Side-chain swaps in a minibinder against an XRE family regulator

A tryptophan near the start of the target chain offered a broad aromatic face at one end of a largely hydrophobic, helical site. The target was an XRE family transcriptional regulator from Bacteroidota, and the binder was a three-helix miniprotein of 63 residues. All structures and outcomes here were computed predictions, and real binding may differ.

Target sequence: MTDKSYIDWHQMSDKALGEVIGNFINHHRLQQNLSQEEVSSRASISRSTLSLLEKGEKVNVGTLIQVLRVLNLLYVFDMFKVEQQISPIAALKAASKQRQKASPSKNIEQKKDDLGW

Starting binder: SNEELERDKREFYEWLQEAMKNGEGSVSLAEVMRRAGRIAKKHDLSGEEAIELALGAILKASQ

Folding the sequences together gives this model.
């Protein structure tokens, strides 16, 4: 995967851009060791629909969102293994900001037992 | 700068949220990608980061 594929995006057809996204989906599914059956089942779509999406064909935004949610959730489990390899810039940002803390995590108000936060 | 990158990302998300108010089909994936590509080019991001920016924005805006 070349490191600056977006250089040409402004000139690419809508179909070609769909293929970029399909390849990205395929890559991350395989990196998570997931079959098309596993992902499509969790996304509530057919395996053939996922196959077409991964080829960049019939890229439906709603279907894309369903697949991204599945891969995004499964990706969280791998983030612990991958966080050790995040870019040095991201790691330095995370370490140097006194992040968090500040704003309260906005729990749903039915748990306002934390009271008056 | 990182501050400028975060501002560009925030403006991008805000544009997308507004664009999606008429439904998910009212915004072109291609236009989202082209805008994300411009940010990535300006800030020298990786190709994967550019794709993740586009897709992450779509996920965020779909909520």
């Amino acid at each position: 995967m070349t490191d600056k594929s977006y250089i040409d995006w402004h000139q690419m057809s809508d179909k070609a851009l769909g293929e970029v996204i399909g390849n990205f989906i395929n890559h991350h599914r395989l990196q998570q060791n997931l079959s098309q059956e596993e992902v499509s089942s969790r996304a509530s779509i057919s395996r053939s629909t996922l196959s077409l999406l991964e080829k960049g064909e019939k890229v439906n935004v709603g279907t894309l969102i369903q697949v991204l949610r599945v891969l995004n959730l499964l990706y969280v489990f791998d983030m612990f293994k991958v966080e050790q390899q995040i870019s040095p810039i991201a790691a330095l940002k995370a370490a140097s900001k006194q992040r968090q803390k500040a704003s309260p995590s906005k729990n749903i108000e039915q748990k306002k037992d934390d009271l008056g936060w | 700068s990182n501050e400028e990158l975060e501002r560009d990302k925030r403006e991008f998300y805000e544009w997308l949220q507004e664009a999606m108010k008429n439904g998910e089909g009212s915004v072109s994936l291609a236009e989202v990608m082209r805008r994300a590509g411009r940010i990535a080019k300006k800030h020298d991001l990786s190709g994967e980061e550019a794709i993740e920016l586009a897709l992450g924005a779509i996920l965020k805006a779909s909520q």

At the outset, the binder's second helix set Met33 against target Trp9, Leu17, Val20 and Ile21, while its third helix ran across Trp9, Phe24, Ile65 and Leu68. Each round applied one or more swaps to the best binder so far, the current lead.

Round 1 tried G25D/K41S/S62A. Binder Gly25, in the loop after helix 1, had no steady partner; Lys41 in helix 2 lay against target Tyr6, and Ser62 in helix 3 against target Ile65. The variant ranked higher and became the current lead. Asp25 met target Asn60 and hydrogen-bonded to the backbone of Val61 and Gly62, plausibly because a carboxylate suits the exposed amides at the start of a helix. Ser41 and Ala62 kept the old partners, and the Ala62 backbone gained a hydrogen bond to target Arg69, while binder Glu48 lost one to target His28. No single swap could be credited.

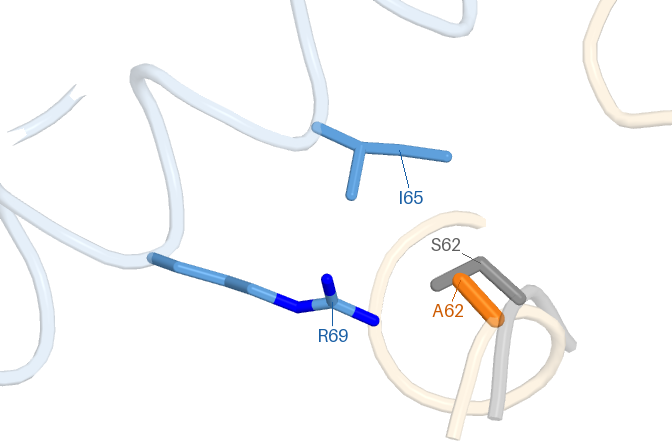
S62A, with the old side chain in gray, the new one in orange, and target Ile65 and Arg69 in blue. Each close-up shows one of several predicted models, with close polar atoms joined by dashes; only those that persist from model to model count as bonds in the text.

Round 2 made E24P in the same loop, where the glutamate touched target Gly62 and Ile65. This swap was predicted to boost binding and was carried forward. Proline kept both contacts and added target Val61. Its nonpolar ring probably suited this patch better than a charge did, and may have stiffened the loop beside binder Asp25.

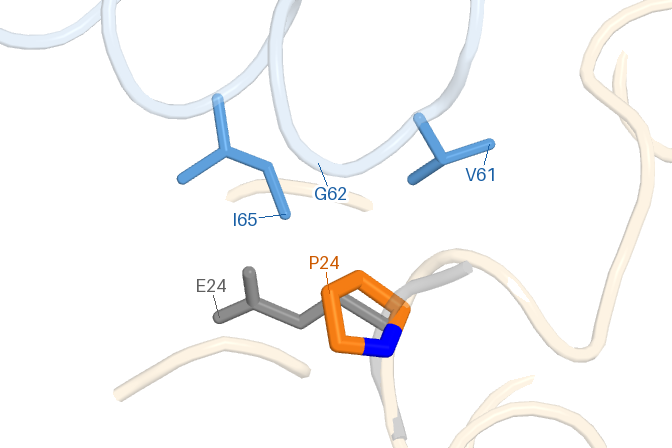
E24P near target Val61, Gly62 and Ile65, with the old binder laid onto the new pose.

In round 3, G56A added a methyl group to helix 3, where the glycine had grazed target Val76. The ranking hardly moved, so the current lead stayed. Alanine rested against target Val76 and Phe80, but apparently buried too little extra surface to matter.

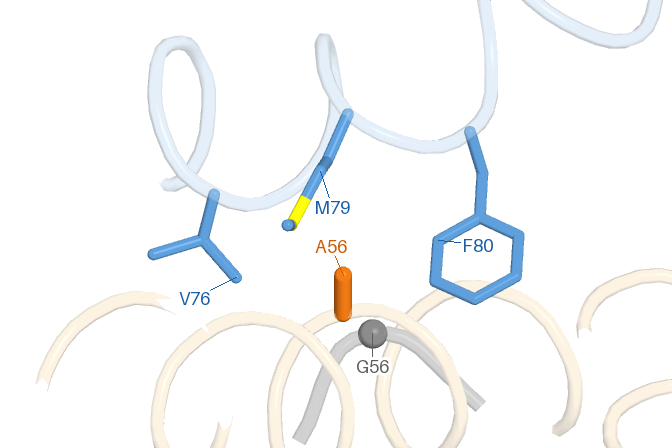
G56A beside target Val76, Met79 and Phe80.

Round 4 tested L53P, replacing a helix 3 leucine that leaned on target Phe80. The design ranked far lower. It could not be placed reliably on the target, leaving its contacts unknown. Proline lacks the amide hydrogen needed within a helix, so it likely distorted this major part of the binding face.

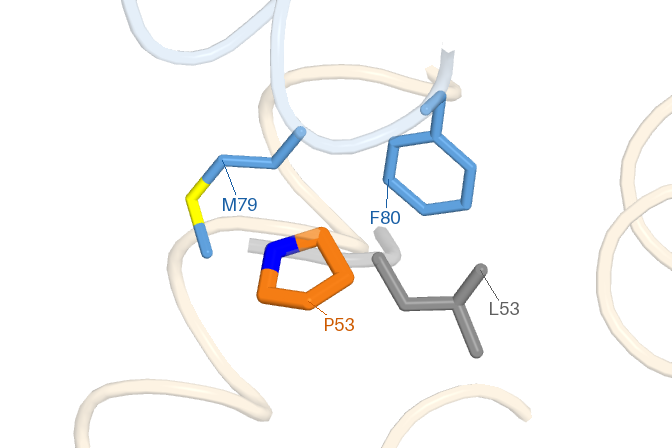
L53P with target Met79 and Phe80.

Round 5 restored the original lysine with S41K; in the current lead, Ser41 no longer had a steady target contact. Predicted binding was essentially unchanged, and serine stayed. Lysine lay against target Tyr6 and hydrogen-bonded to it. The even result suggested that K41S had contributed little in round 1.

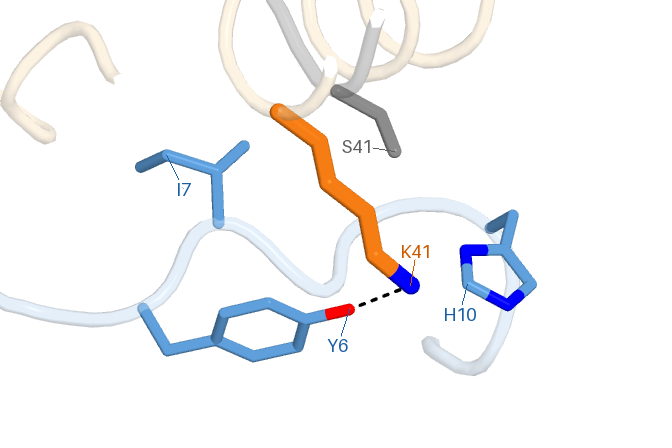
S41K near target Tyr6, Ile7 and His10.

Round 6 turned to helix 1 with M20F, where methionine brushed target Val61 and Ile65. The variant ranked level with the current lead and was not kept. Phenylalanine engaged both residues more fully, but binder Asp25 lost its hydrogen bond to target Val61, so gain and loss may have cancelled.

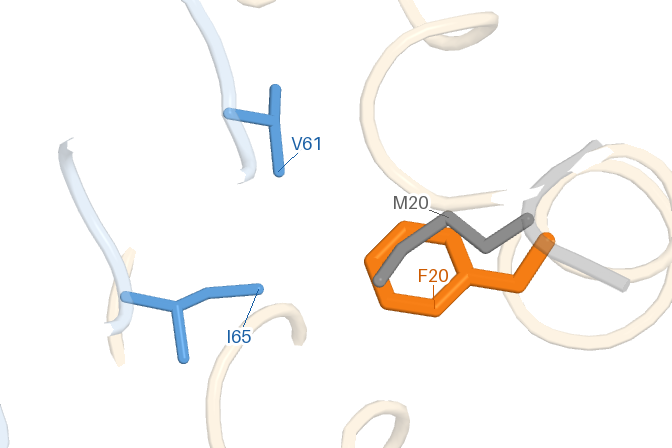
M20F beside target Val61 and Ile65.

Round 7 combined E6V/R38Q/S46N. Binder Glu6 in helix 1 and Arg38 in helix 2 had no lasting contacts, and Ser46, in the loop before helix 3, skimmed target Asp3. The ranking held steady, and the swaps were dropped. Val6 and Gln38 found no partners and Asn46 only grazed target Ile7, as might be expected of peripheral positions.

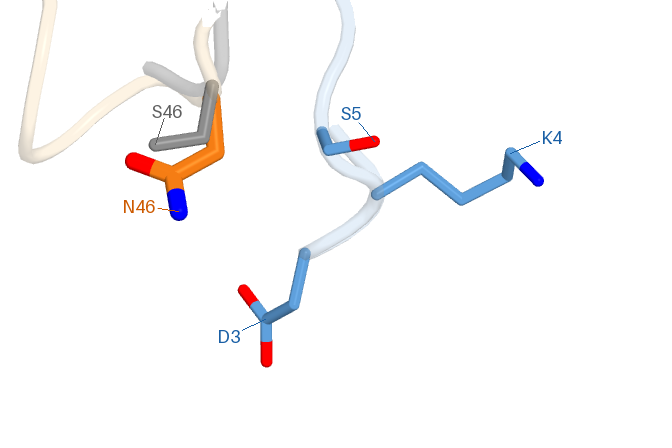
S46N near target Asp3, Lys4 and Ser5.

Round 8 reversed the charge of the binder's unengaged Glu6 with E6R. This made no appreciable difference to predicted binding. Arginine also lacked a steady partner, suggesting that charge here mattered little.

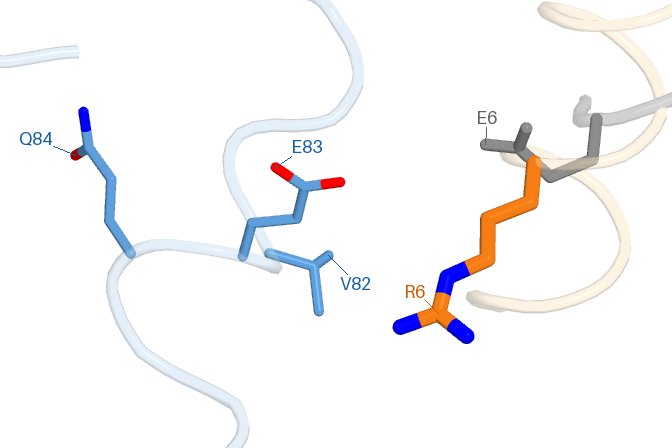
E6R with target Val82, Glu83 and Gln84.

In round 9, L59W enlarged a helix 3 residue that sat against target Leu68. The swap was predicted to diminish binding sharply. No dependable bound arrangement emerged, perhaps because the rigid indole could not fit the space that leucine had occupied.

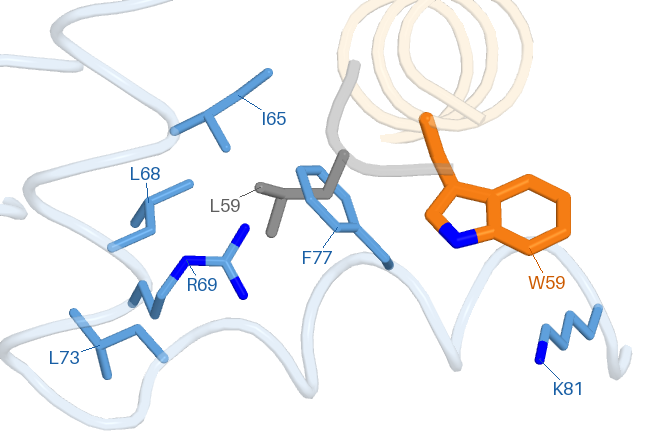
L59W among target Ile65, Leu68, Arg69 and Phe77.

Round 10 made K9R in helix 1, where lysine lightly touched target Phe80. The design ranked about the same and was set aside. Arginine lay more fully against that ring, as its flat charged group often does with aromatics, but this edge contact seemed to add little.

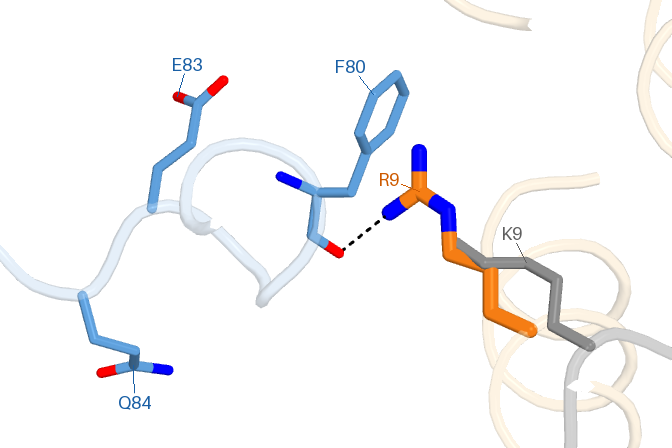
K9R near target Phe80, Glu83 and Gln84.

Round 11 tried M20I/I51L/L55I. Binder Met20 brushed target Val61 and Ile65; in helix 3, Ile51 contacted target Trp9, Val20 and Phe24, and Leu55 contacted target Ile21, Phe24 and Leu68. The combination ranked much lower. Ile20 had no steady contact, Leu51 lost target Val20, and Ile55 kept its partners, while binder Pro24 lost target Ile65. Leucine and isoleucine branch at different points, so a poorer fit was plausible, though the swap responsible was not isolated.

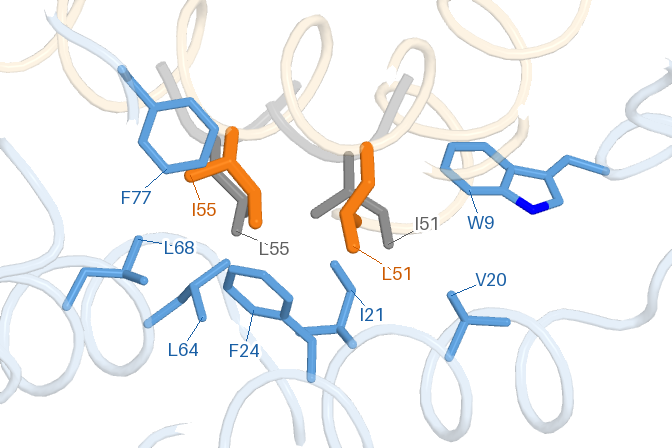
L55I and I51L with target Trp9, Val20, Ile21, Phe24 and Leu68.

Round 12 brought K9L/A40I/E52S. Binder Lys9 skimmed target Phe80, Ala40 in helix 2 by now had no steady contact, and Glu52 in helix 3 rested on target Met79. Predicted binding was greatly diminished, and the complex was too uncertain to interpret. A bulky isoleucine might have crowded the binder's own fold, or serine weakened helix 3, but the cause remained open.

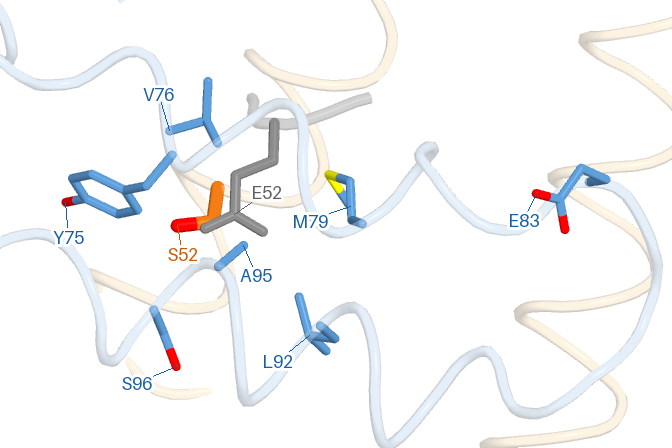
E52S near target Tyr75, Val76 and Met79.

Round 13 tested V27F/E49T/I51V. Binder Val27 in the first loop grazed target Val61, Glu49 in helix 3 had no regular partner, and Ile51 met target Trp9, Val20 and Phe24. This design ranked far below the current lead. Phe27 settled against target Val61, Thr49 brushed Met79, and other binder residues gained contacts with Phe24 and Phe80. However, Val51 lost target Val20, Pro24 lost target Gly62 and Ile65, and Asp25 lost its bond to target Val61. The echo of round 11 suggested that the lost contacts mattered more than the new ones.

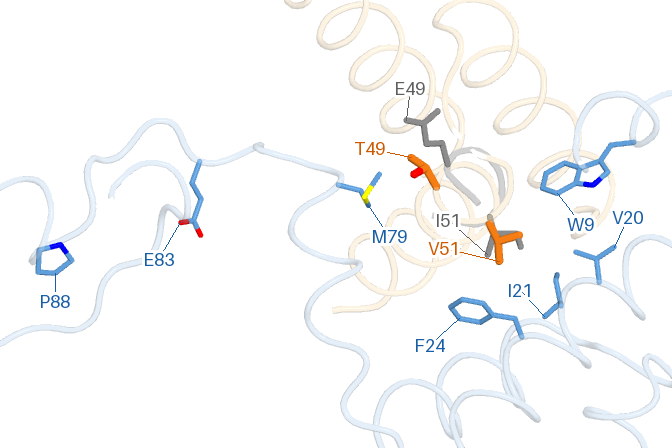
I51V and E49T with target Trp9, Val20, Phe24 and Met79.

Round 14 joined E6R/S46T/K60L. Neither binder Glu6 nor Lys60 in helix 3 had a steady contact, and Ser46 just reached target Asp3. The result was a near tie, leaving the current lead in place. Thr46 had no partner, but Arg6 met target Val82, Leu60 met target Phe77 and Phe80, and binder Leu59 also reached Phe77. Extra coverage of this flank again appeared to bring little.

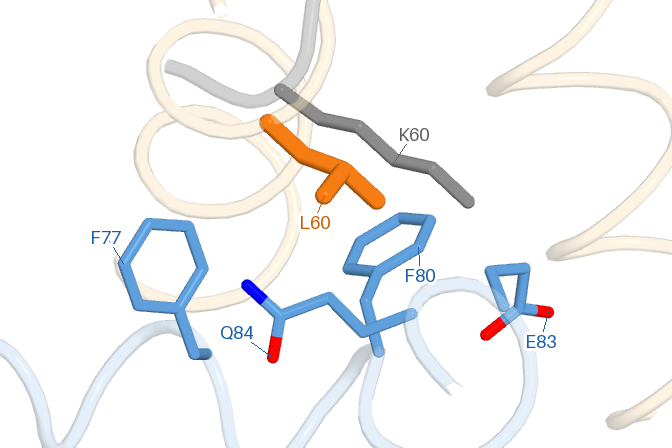
K60L beside target Phe77 and Phe80.

In round 15, L45V shortened a residue in the binder's second loop that made glancing contact with target Lys4. The variant ranked lower. Valine had no steady target contact, but so small a loss did not readily explain the result; leucine may have supported the loop's shape.

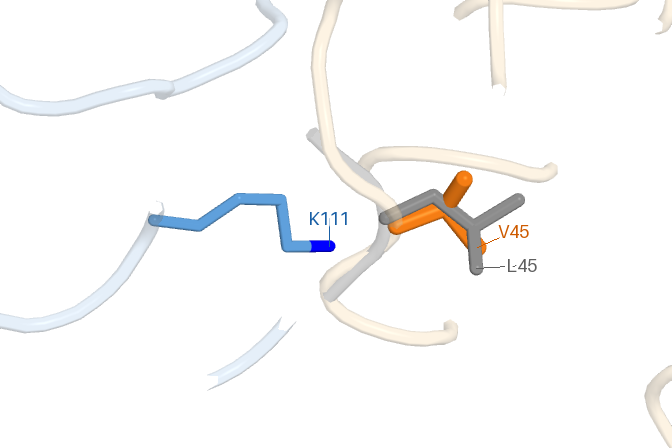
L45V with target Lys111, the old binder laid onto the new pose.

Round 16 made V27Y/M33L/A50L. Binder Val27 skimmed target Val61, Met33 nestled among target Trp9, Leu17, Val20 and Ile21, and Ala50 in helix 3 faced the same tryptophan. Together the swaps were predicted to diminish binding severely, and no trustworthy placement was found. Branching at position 33 or bulk at position 50 could have crowded target Trp9, although the new tyrosine could not be ruled out.

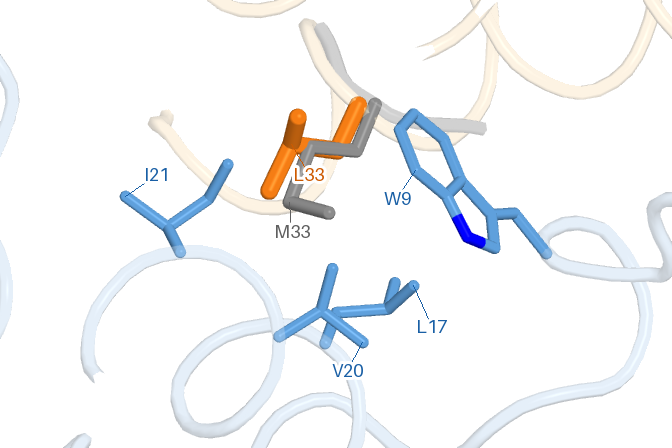
M33L among target Trp9, Leu17, Val20 and Ile21, with the variant laid onto the earlier design's pose.

Round 17 tried E6K/R34W/G56A. Binder Glu6 was unengaged and Gly56 grazed target Val76. Arg34 in helix 2 lay along target His10 and Leu17, hydrogen-bonded to the Met12 backbone and formed a salt bridge with Asp14. The variant ranked far lower. Lys6 stayed free and Ala56 met target Val76 and Phe77, while Trp34 kept only target His10. Binder Met33 also lost target Val20, and Asp25 its bond to target Val61. Since G56A alone was neutral and position 6 had tolerated other swaps, losing arginine's polar interactions was the likeliest cause.

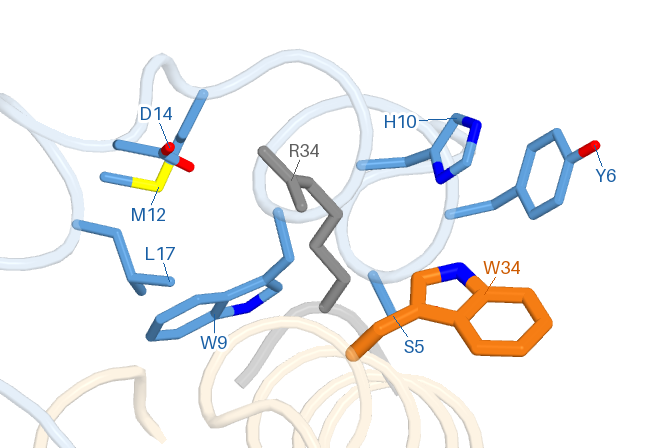
R34W near target His10, Met12, Asp14 and Leu17.

Round 18 used E49Q to remove a charge from helix 3, at a position without a steady partner. The ranking was about the same, and the swap was not adopted. Glutamine brushed target Met79 and binder Leu59 gained target Phe77, both apparently minor additions.

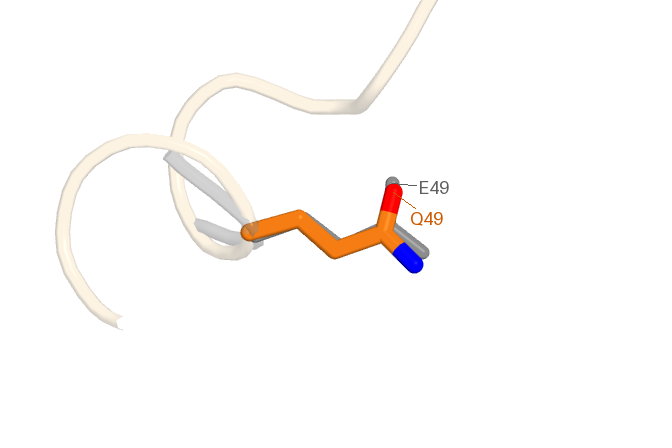
E49Q, with the old binder laid onto the new pose and no target residue close enough to draw.

The best design overall was the one from round 2, carrying E24P/G25D/K41S/A62 in place of the starting residues, the last through S62A. It ranked far higher than the start, and its interface was predicted with confidence.

Final binder: SNEELERDKREFYEWLQEAMKNGPDSVSLAEVMRRAGRIASKHDLSGEEAIELALGAILKAAQ

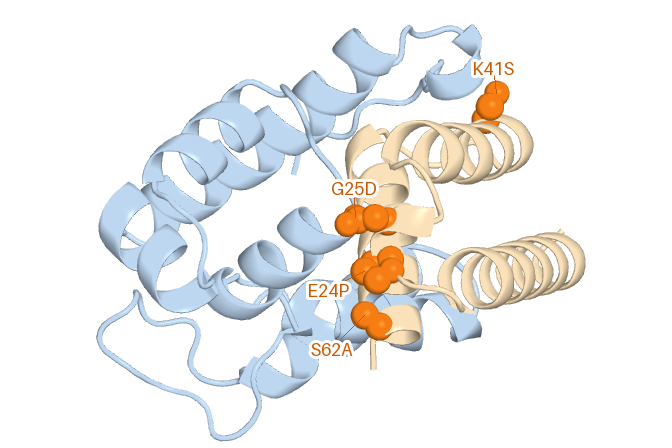
The whole final complex, with the target in pale blue, the binder in pale orange and the side chains that differ from the start as orange spheres.

Against this target, the predictions favored a closely fitted hydrophobic face with polar anchors at its edges. Around target Trp9, Val20, Ile21 and Phe24, that meant a flexible Met33, a small Ala50, and Ile51 and Leu55 on the binder, although these were only swapped in combinations. Binder Leu29, Ile58 and Leu59 extended the aliphatic surface over target Leu64, Ile65 and Leu68, with Ala62 at its end. The favored anchors were binder Arg34, paired with target Asp14, and the Pro24 and Asp25 loop, which offered a nonpolar ring and a hydrogen-bond acceptor to target Val61 and Gly62.

The predictions argued against proline at binder position 53 within helix 3, tryptophan at 59 and probably at 34, valine at 45, and combinations that reshaped the central hydrophobic side chains. Changing peripheral charges or adding contacts around target Val76, Phe77 and Phe80 brought no clear predicted gain.